# Antibody Design Against a Listeria Helix-Turn-Helix Protein

The target is a helix-turn-helix domain-containing protein from Listeria.

Target sequence: MTKRKIDIKLNELLYKKNMSLTKLSVLTGIEIARLSELANNKKKSIYLEHICKIAEVLEIEDIQDFFQLERDEQLNYKEKKKQNYDDK

Starting antibody Fv, with each chain numbered sequentially: VH: QVQLQQPGAELVKPGASVKMSCKASGYTFTNSFMTWVKQRPGQGLEWIGDIVPKRGITNYNEKFKSKATLTVDTSSSTAYMQLRSLTSEDSAVYYCARDFDFSSSSSSNSSYWGQGTSVTVSS VL: DIVLTQSPVSLAVSLGQRATISCRASESVLDNGNNYLYWYQQKPGQAPKLLIYRASNLASGIPARFSGSGSRTDFTLTIHPVEADDVATYYCQQERGLISTFGGGTKLEIK

Folding the sequences together gives this model.
Amino acid sequence: MTKRKIDIKLNELLYKKNMSLTKLSVLTGIEIARLSELANNKKKSIYLEHICKIAEVLEIEDIQDFFQLERDEQLNYKEKKKQNYDDK
Amino acid sequence: QVQLQQPGAELVKPGASVKMSCKASGYTFTNSFMTWVKQRPGQGLEWIGDIVPKRGITNYNEKFKSKATLTVDTSSSTAYMQLRSLTSEDSAVYYCARDFDFSSSSSSNSSYWGQGTSVTVSS
Amino acid sequence: DIVLTQSPVSLAVSLGQRATISCRASESVLDNGNNYLYWYQQKPGQAPKLLIYRASNLASGIPARFSGSGSRTDFTLTIHPVEADDVATYYCQQERGLISTFGGGTKLEIK
């Protein structure tokens, strides 16, 4: 089974929009510490209402602008190596 | 093409108020901050404040908080600034400028400025 | 409010030479890895024109002889080579947070 991880693309969005975290914090009402955690993938959980508020401010219509589903190459390497050993 | 149209001149008396317009075209008005800037003759630029048309949120330089009021009419894509209790210190050119567009495009961002409204306060 | 101090107040530079304009901020304009500092050119009777955004990025349509550098509190606009069309006043601006401010301006002349 191929392992996945989610990368949050908030930093890329802020860069493209020329938007600071400080300004986004005021516009959304979300504390800057929470936005920083979200932007830097510090937590394994997110509040959906935060994503909605950010999307409203940044005029984002596509959830793919926030998230990218990726393969976790380190975990996938470990699992593939284990599976190959067991198959032999 | 992005354009910001401002009236060219206003002649007003001391103590009066003036409300000037900034009509936007060529972009989605609600996707950008609108910024207002003051420049006295031969002087530098002063940031007055900005307004988020979509949310109606205003931010003011403390110096201008009792002087200026920023509003928008989204149906006409027009931003307004009202200056109250005019004195000779308010004689200046007032610019509106579009901040960066919040919409999804990755096209190059630039600052777009009106040509300014020259306010002259004289008796 | 973040105070921006520009130096020099004016300078005269020969055609083809380098002009260097400094902008110093009273506190860092860095926010989440980006410096929210901008450079504008203004000629008499005209609106300001954006040259550089986020300290070092060249705005659309601006020639490569303009460049910006610096971080946090110390920033530089460089014009090289200086051309006759560059006679103007140059301003820095910061937008790190809710309240933006401008520098006092630097007048460039050709000697």
């Amino acid at each position: 089974m191929t392992k996945r991880k989610i990368d949050i693309k908030l930093n890329e969005l802020l860069y493209k929009k020329n938007m600071s975290l400080t300004k986004l914090s005021v516009l959304t009402g979300i504390e800057i510490a929470r936005l920083s955690e979200l932007a830097n993938n510090k937590k394994k959980s997110i509040y959906l209402e935060h994503i909605c508020k950010i999307a409203e401010v940044l005029e984002i219509e596509d959830i793919q602008d926030f998230f990218q589903l990726e393969r976790d190459e380190q975990l996938n390497y470990k699992e593939k190596k284990k599976q190959n050993y067991d198959d032999k | 093409q992005v354009q910001l149209q401002q009236p060219g001149a206003e002649l007003v008396k001391p103590g009066a108020s003036v409300k000037m317009s900034c009509k936007a075209s060529g972009y989605t008005f609600t996707n950008s901050f609108m910024t207002w800037v003051k420049q006295r003759p031969g002087q530098g630029l002063e940031w007055i404040g900005d307004i988020v048309p979509k949310r109606g949120i205003t931010n003011y330089n403390e110096k201008f908080k009792s002087k200026a009021t920023l509003t928008v009419d989204t149906s006409s894509s027009t931003a307004y600034m009202q200056l109250r209790s005019l004195t000779s210190e308010d004689s200046a050119v007032y610019y509106c400028a579009r901040d960066f567009d919040f919409s999804s495009s990755s096209s190059s961002n630039s600052s777009y400025w009106g040509q300014g409204t020259s306010v002259t306060v004289s008796s | 409010d973040i105070v921006l101090t520009q130096s020099p107040v004016s300078l005269a530079v020969s055609l083809g030479q380098r002009a260097t304009i400094s902008c110093r901020a009273s506190e860092s304009v860095l926010d989440n890895g980006n410096n929210y500092l901008y450079w504008y050119q203004q000629k008499p009777g005209q609106a300001p024109k954006l040259l550089i955004y986020r300290a070092s990025n060249l705005a659309s349509g601006i020639p490569a002889r303009f460049s910006g550098s610096g971080s946090r509190t110390d920033f530089t606009l460089t014009i090289h080579p200086v051309e006759a069309d560059d006679v103007a006043t140059y301003y820095c601006q910061q937008e790190r947070g809710l309240i933006s401010t401008f520098g006092g301006g630097t007048k460039l002349e050709i000697k």

All structures, and all judgments of whether binding rises, falls or holds, are computed rather than measured.

## Heavy CDR3 and the light-chain loops

Round 1 makes two replacements in the starting design, our first baseline: heavy Ser105Asp and light Asp31Tyr. Ser105 has no lasting target contact, whereas Asp31 lies against target Ser20 and hydrogen-bonds to Thr22 and the Leu21 backbone. The variant's predicted grip loosens sharply, and the pair is dropped. The model cannot place it reliably. A bulky ring may disrupt the aspartate's bonds, but neither replacement is tested alone.

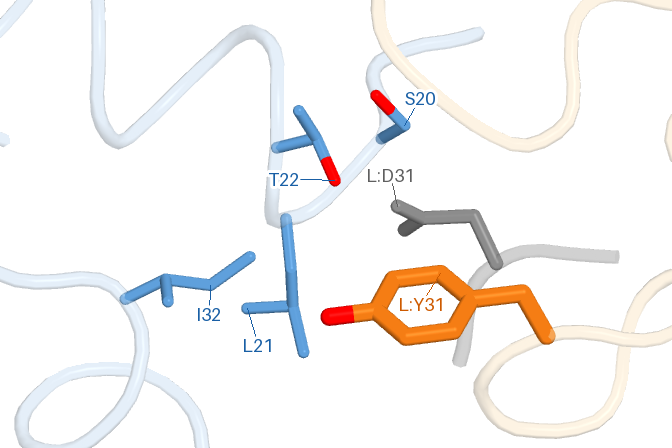
Light Asp31Tyr near target Ser20, Leu21 and Thr22, with the old side chain gray, the new one orange and target residues blue. Here and below, any dashes link polar atoms that lie close in one sampled model; a bond that most other predictions lack is treated as absent in the text.

Round 2 combines heavy Asp101Thr with light Asn34Leu. The original residues only graze target Lys17 and Tyr15, respectively. The modelled complex is likely tighter, and this pair enters the baseline. Thr101 now rests against target Met19, while Leu34 has no steady contact in this model. Threonine may suit the nonpolar methionine better than a carboxylate does, although the credit cannot be divided between the replacements.

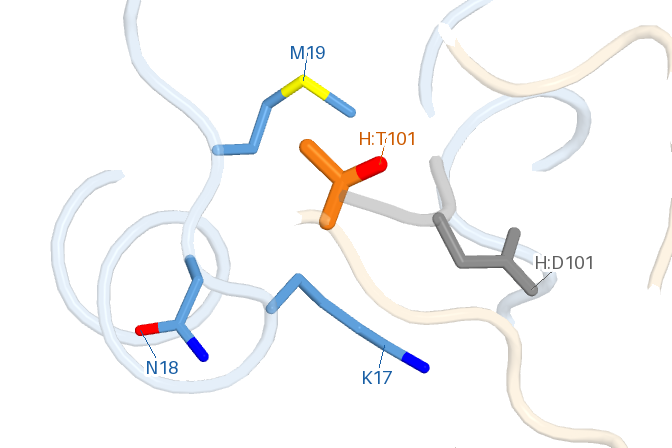
Heavy Asp101Thr near target Lys17, Asn18 and Met19, with the old binder laid onto the new pose.

Round 3 tries light Arg96Lys in CDR3, where the arginine just brushes target Thr22. Predicted affinity stands level with the baseline, so arginine stays. Lysine makes no lasting contact, suggesting that the original one contributes little.

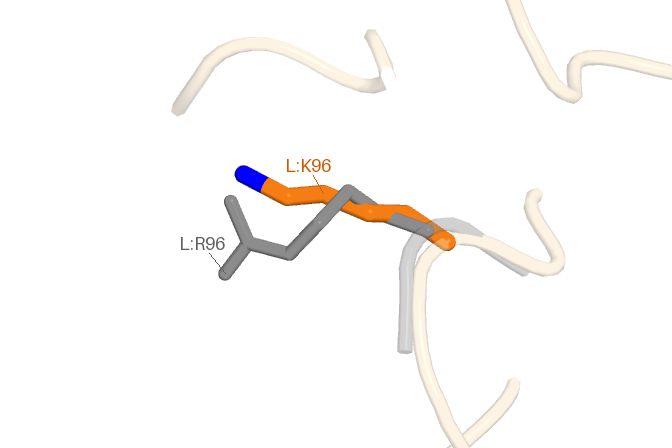
Light Arg96Lys, with no target residue close enough to draw.

## Around target Val26 and Leu27

Round 4 tests heavy Arg55Lys in CDR2. The arginine hydrogen-bonds to the target Val26 backbone and leans on Leu27. The model expects binding to hold, and the baseline is unchanged. Lysine merely skims target Glu56 and Glu59. Elsewhere, heavy Phe102 loses a backbone bond, while light Asp31 and Tyr36 gain bonds and heavy Asp50 pairs with target Lys23. These shifts may offset one another.

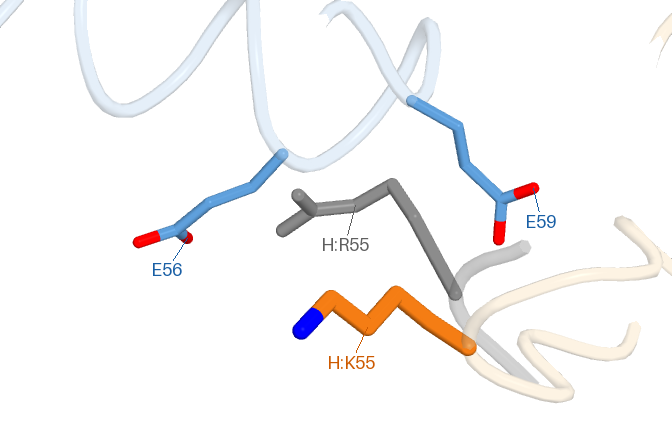
Heavy Arg55Lys near target Glu56 and Glu59, with the old binder laid onto the new pose.

Round 5 pairs light Asn32Ser with light Leu98Phe. Asn32, in CDR1, hydrogen-bonds to target Asn11 and touches Leu21; Leu98, in CDR3, covers target Thr22 and Val26. The computed grip weakens greatly, and both are discarded. No dependable pose emerges. Serine may be too short to reach a partner, phenylalanine may crowd the helix, or both.

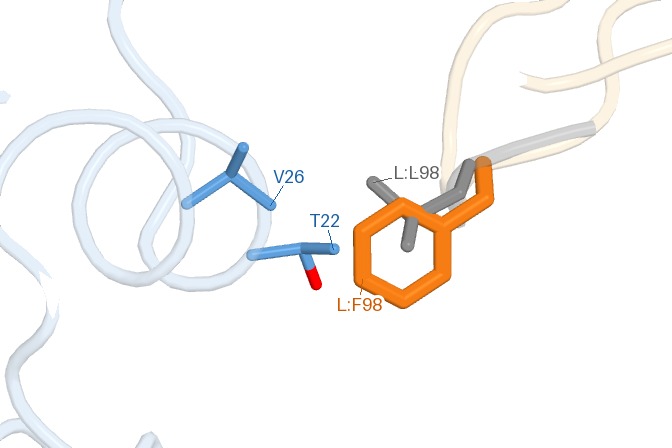
Light Leu98Phe beside target Thr22 and Val26.

Round 6 introduces heavy Arg55Tyr and heavy Ser103Thr. Arg55 engages target Val26 and Leu27, and Ser103 grazes target Glu59. The predicted complex is likely no different from the baseline, which stands. Tyr55 brushes Leu27, and Thr103 brushes Lys17 and Glu59. Light Tyr36 gains a backbone bond as heavy Thr28 and Thr101 lose contacts. Together with round 4, this suggests that Arg55's hydrogen bond is dispensable.

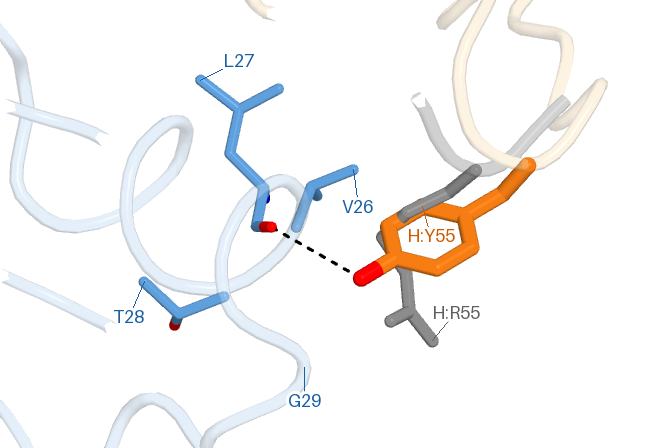
Heavy Arg55Tyr near target Val26, Leu27, Thr28 and Gly29.

Round 7 combines heavy Val52Leu with heavy Arg55Trp. Both original CDR2 residues contact target Val26, and Arg55 also meets Leu27. Predicted affinity falls far below the baseline, and neither replacement is kept. The variant's placement is uncertain. Enlarging two neighboring side chains may overfill the space against the helix, though either alone could be responsible.

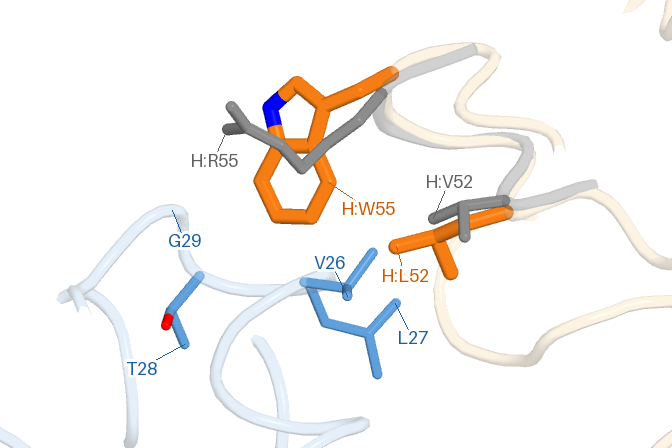
Heavy Val52Leu and Arg55Trp near target Val26 and Leu27, with the variant laid onto the earlier design's pose.

## The Tyr15–Asn18 segment and the Glu59 edge

Round 8 makes light Arg54Asn in CDR2. The arginine lies along target Tyr15 and Asn18, hydrogen-bonding to the former's backbone and the latter's side chain. The model expects binding to fall, so arginine remains. Without a trustworthy pose, we can only infer that the shorter asparagine fails to span both residues.

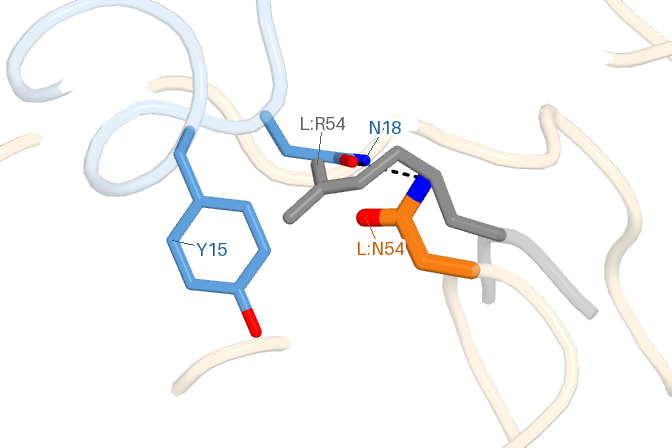
Light Arg54Asn beside target Tyr15 and Asn18.

Round 9 tries heavy Ser32Asp in CDR1, where serine makes glancing contact with target Leu27. The modelled grip neither tightens nor loosens, and serine stays. Aspartate likewise only skims Leu27, apparently finding no partner for its charge.

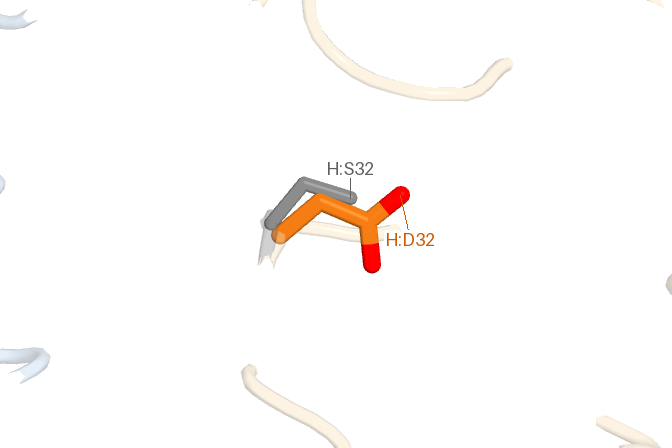
Heavy Ser32Asp, with no target residue close enough to draw.

Round 10 joins heavy Thr28His to heavy Phe102Ser. Thr28, in CDR1, hydrogen-bonds to target Glu59. Phe102, in CDR3, lies against target Lys17 and Asn18 and bonds to Lys17 backbone to backbone. The computed complex is likely as tight as before, and the pair is set aside. His28 touches Glu59 without the bond, while Ser102 keeps both interactions with Lys17. The main chain at position 102 may therefore matter more than the ring.

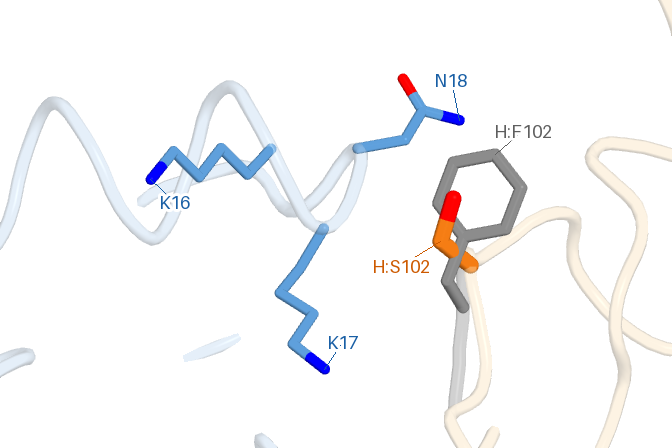
Heavy Phe102Ser beside target Lys16, Lys17 and Asn18.

Round 11 tests heavy Thr28Tyr, again at the residue bonded to target Glu59. Predicted affinity is level with the baseline, so threonine is retained. Tyrosine rests against Glu59, and heavy Thr101 loses touch with Met19. As with histidine, simple contact seems to serve about as well as the hydrogen bond.

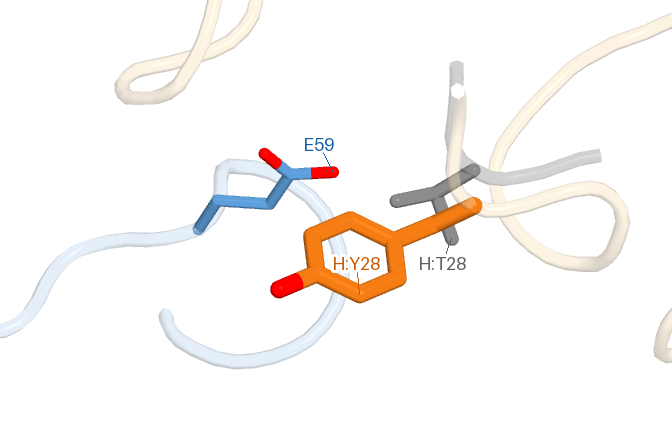
Heavy Thr28Tyr beside target Glu59.

## The CDR1 loops and heavy CDR2

Round 12 makes light Asn32Met, replacing the residue that bonds to target Asn11 and touches Leu21. The model expects weaker binding, and the replacement is dropped. Methionine preserves the Leu21 contact but not the bond. Light Asp31 also lets go of target Thr22, and heavy Thr101 of Met19. Nonpolar contact apparently does not repay the lost hydrogen bonding.

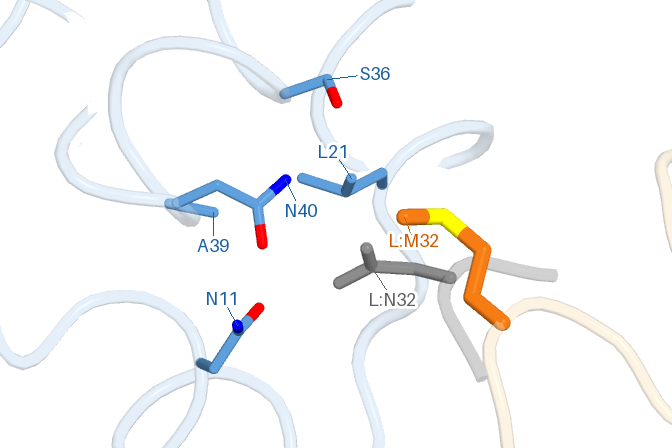
Light Asn32Met among target Asn11, Leu21, Ser36, Ala39 and Asn40.

Round 13 tries light Asn32Val at the same site between target Asn11 and Leu21. The predicted grip loosens, and asparagine stays. Valine also keeps only the Leu21 contact, this time without losses elsewhere. Since a small and a long nonpolar residue both fare worse, missing polarity is a likelier cause than size.

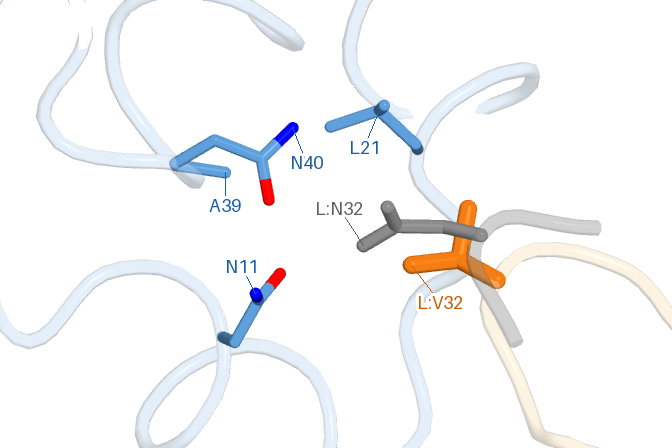
Light Asn32Val among target Asn11, Leu21, Ala39 and Asn40.

Round 14 introduces light Tyr36Arg in CDR1, where the ring sits against target Ser20. The modelled complex is likely tighter, and Arg36 joins the baseline. Arginine hydrogen-bonds to target Asn18. That bond, made by a long, flexible donor, may outweigh both its closeness to the like-charged target Lys23 and the loss of light Asp31's bond to Thr22.

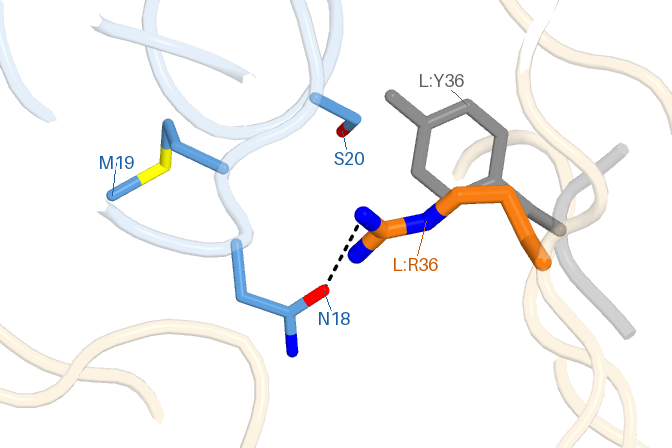
Light Tyr36Arg beside target Asn18, Met19 and Ser20.

Round 15 tests heavy Val52Phe, where valine nestles against target Val26. Predicted affinity stands below the baseline, so valine is kept. Phenylalanine contacts Leu27 instead, while heavy Phe33 loses Val26 and heavy Asp99 no longer lies against Lys23. New contacts from heavy Asp50 and light Asp31 do not appear to compensate. The larger side chain probably disturbs the fit along the helix, which is consistent with round 7.

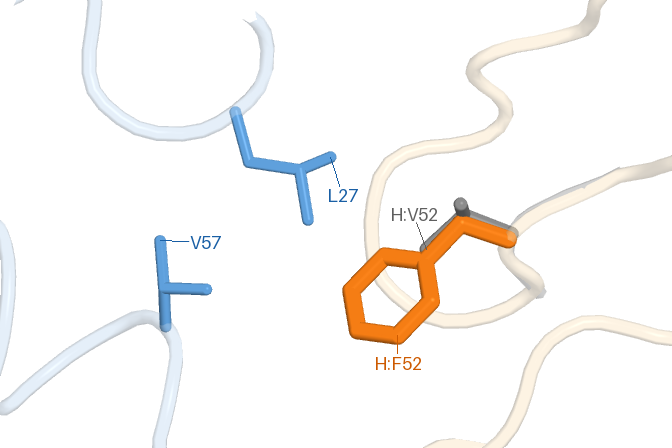
Heavy Val52Phe near target Leu27 and Val57, with the old binder laid onto the new pose.

Round 16 makes heavy Ser32Arg, at the serine that grazes target Leu27. The model expects binding to rise, and Arg32 is carried forward. It forms a salt bridge with target Glu59 and hydrogen-bonds to the Val57 backbone. Heavy Val52 gains contact with Leu27, although heavy Asp99 loses its salt bridge to Lys23. Length and positive charge probably let arginine use partners that serine and aspartate cannot.

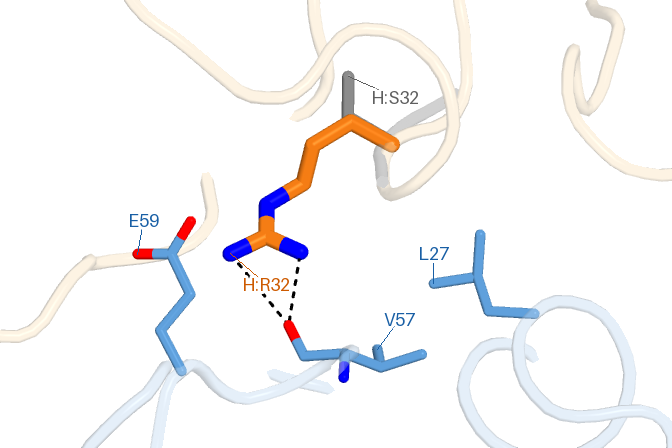
Heavy Ser32Arg near target Leu27, Val57 and Glu59.

Round 17 tries light Arg36His. In this baseline, arginine bonds to both the backbone and side chain of target Asn18 and touches Ser20. The computed grip slackens, and arginine remains. Histidine contacts only Ser20, as tyrosine did, supporting the inference that this position benefits from reaching Asn18.

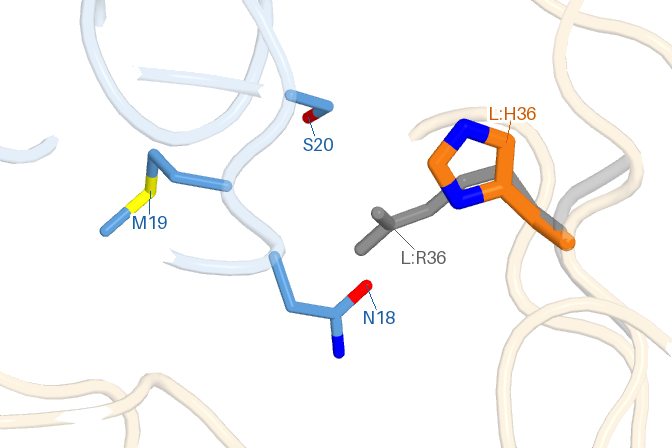
Light Arg36His beside target Asn18, Met19 and Ser20.

Round 18 tests light Asn32Asp, where asparagine bonds to target Asn11. The predicted complex is likely no different, and the baseline stands. Aspartate gives up Asn11 but lies against Leu21 and bonds to its backbone. Elsewhere, heavy Lys54 pairs with target Glu56, and light Arg36 loses its bond to the Asn18 side chain. Unlike methionine and valine, aspartate still hydrogen-bonds, which may explain why it is tolerated.

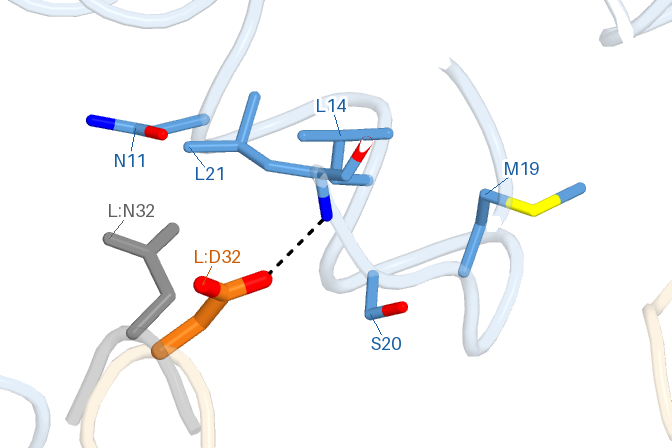
Light Asn32Asp among target Asn11, Leu14, Met19, Ser20 and Leu21.

## The whole interface

The best design carries heavy Ser32Arg and Asp101Thr with light Asn34Leu and Tyr36Arg. It is predicted to bind far better than the starting design, and its interface is modelled with moderate confidence.

Final sequence: VH: QVQLQQPGAELVKPGASVKMSCKASGYTFTNRFMTWVKQRPGQGLEWIGDIVPKRGITNYNEKFKSKATLTVDTSSSTAYMQLRSLTSEDSAVYYCARDFTFSSSSSSNSSYWGQGTSVTVSS VL: DIVLTQSPVSLAVSLGQRATISCRASESVLDNGLNRLYWYQQKPGQAPKLLIYRASNLASGIPARFSGSGSRTDFTLTIHPVEADDVATYYCQQERGLISTFGGGTKLEIK

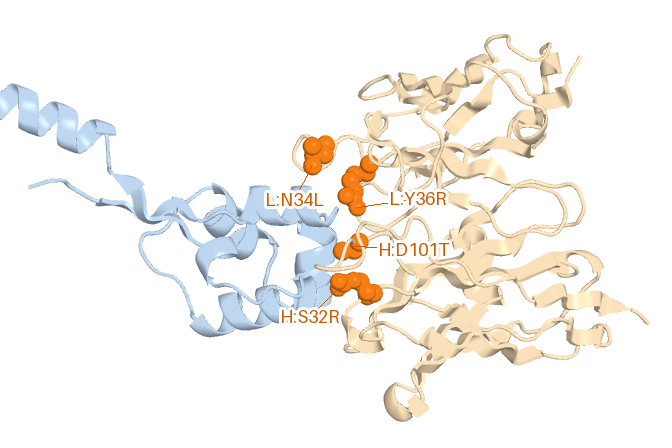
The final complex, with the target pale blue, the binder pale orange and side chains that differ from the start as orange spheres.

The predictions favor surrounding target Asn18 with hydrogen-bonding groups: long arginines at light 36 and 54, supported by light Tyr38 and the heavy CDR3 backbone. Nearby, heavy Thr101 meets target Lys17 and Met19, and light Leu34 now rests on Tyr15, although their benefit is predicted only as a pair. At light 32, asparagine or aspartate is preferred. At heavy 32, arginine is favored for reaching target Val57 and Glu59.

The target helix bearing Val26 and Leu27 is covered by heavy Phe33, Val52 and Ile57 and light Leu98, while light Glu95 pairs with its Lys23. Here the predictions favor keeping heavy 52 compact. Heavy 28, 55 and 102 and light 96 appear more forgiving.

The modelled outcomes argue against nonpolar residues at light 32, shorter side chains at light 36 and 54, and phenylalanine at heavy 52. Aromatic replacements at light 31 and 98, and tryptophan at heavy 55, also call for caution, though each was tried only alongside another change.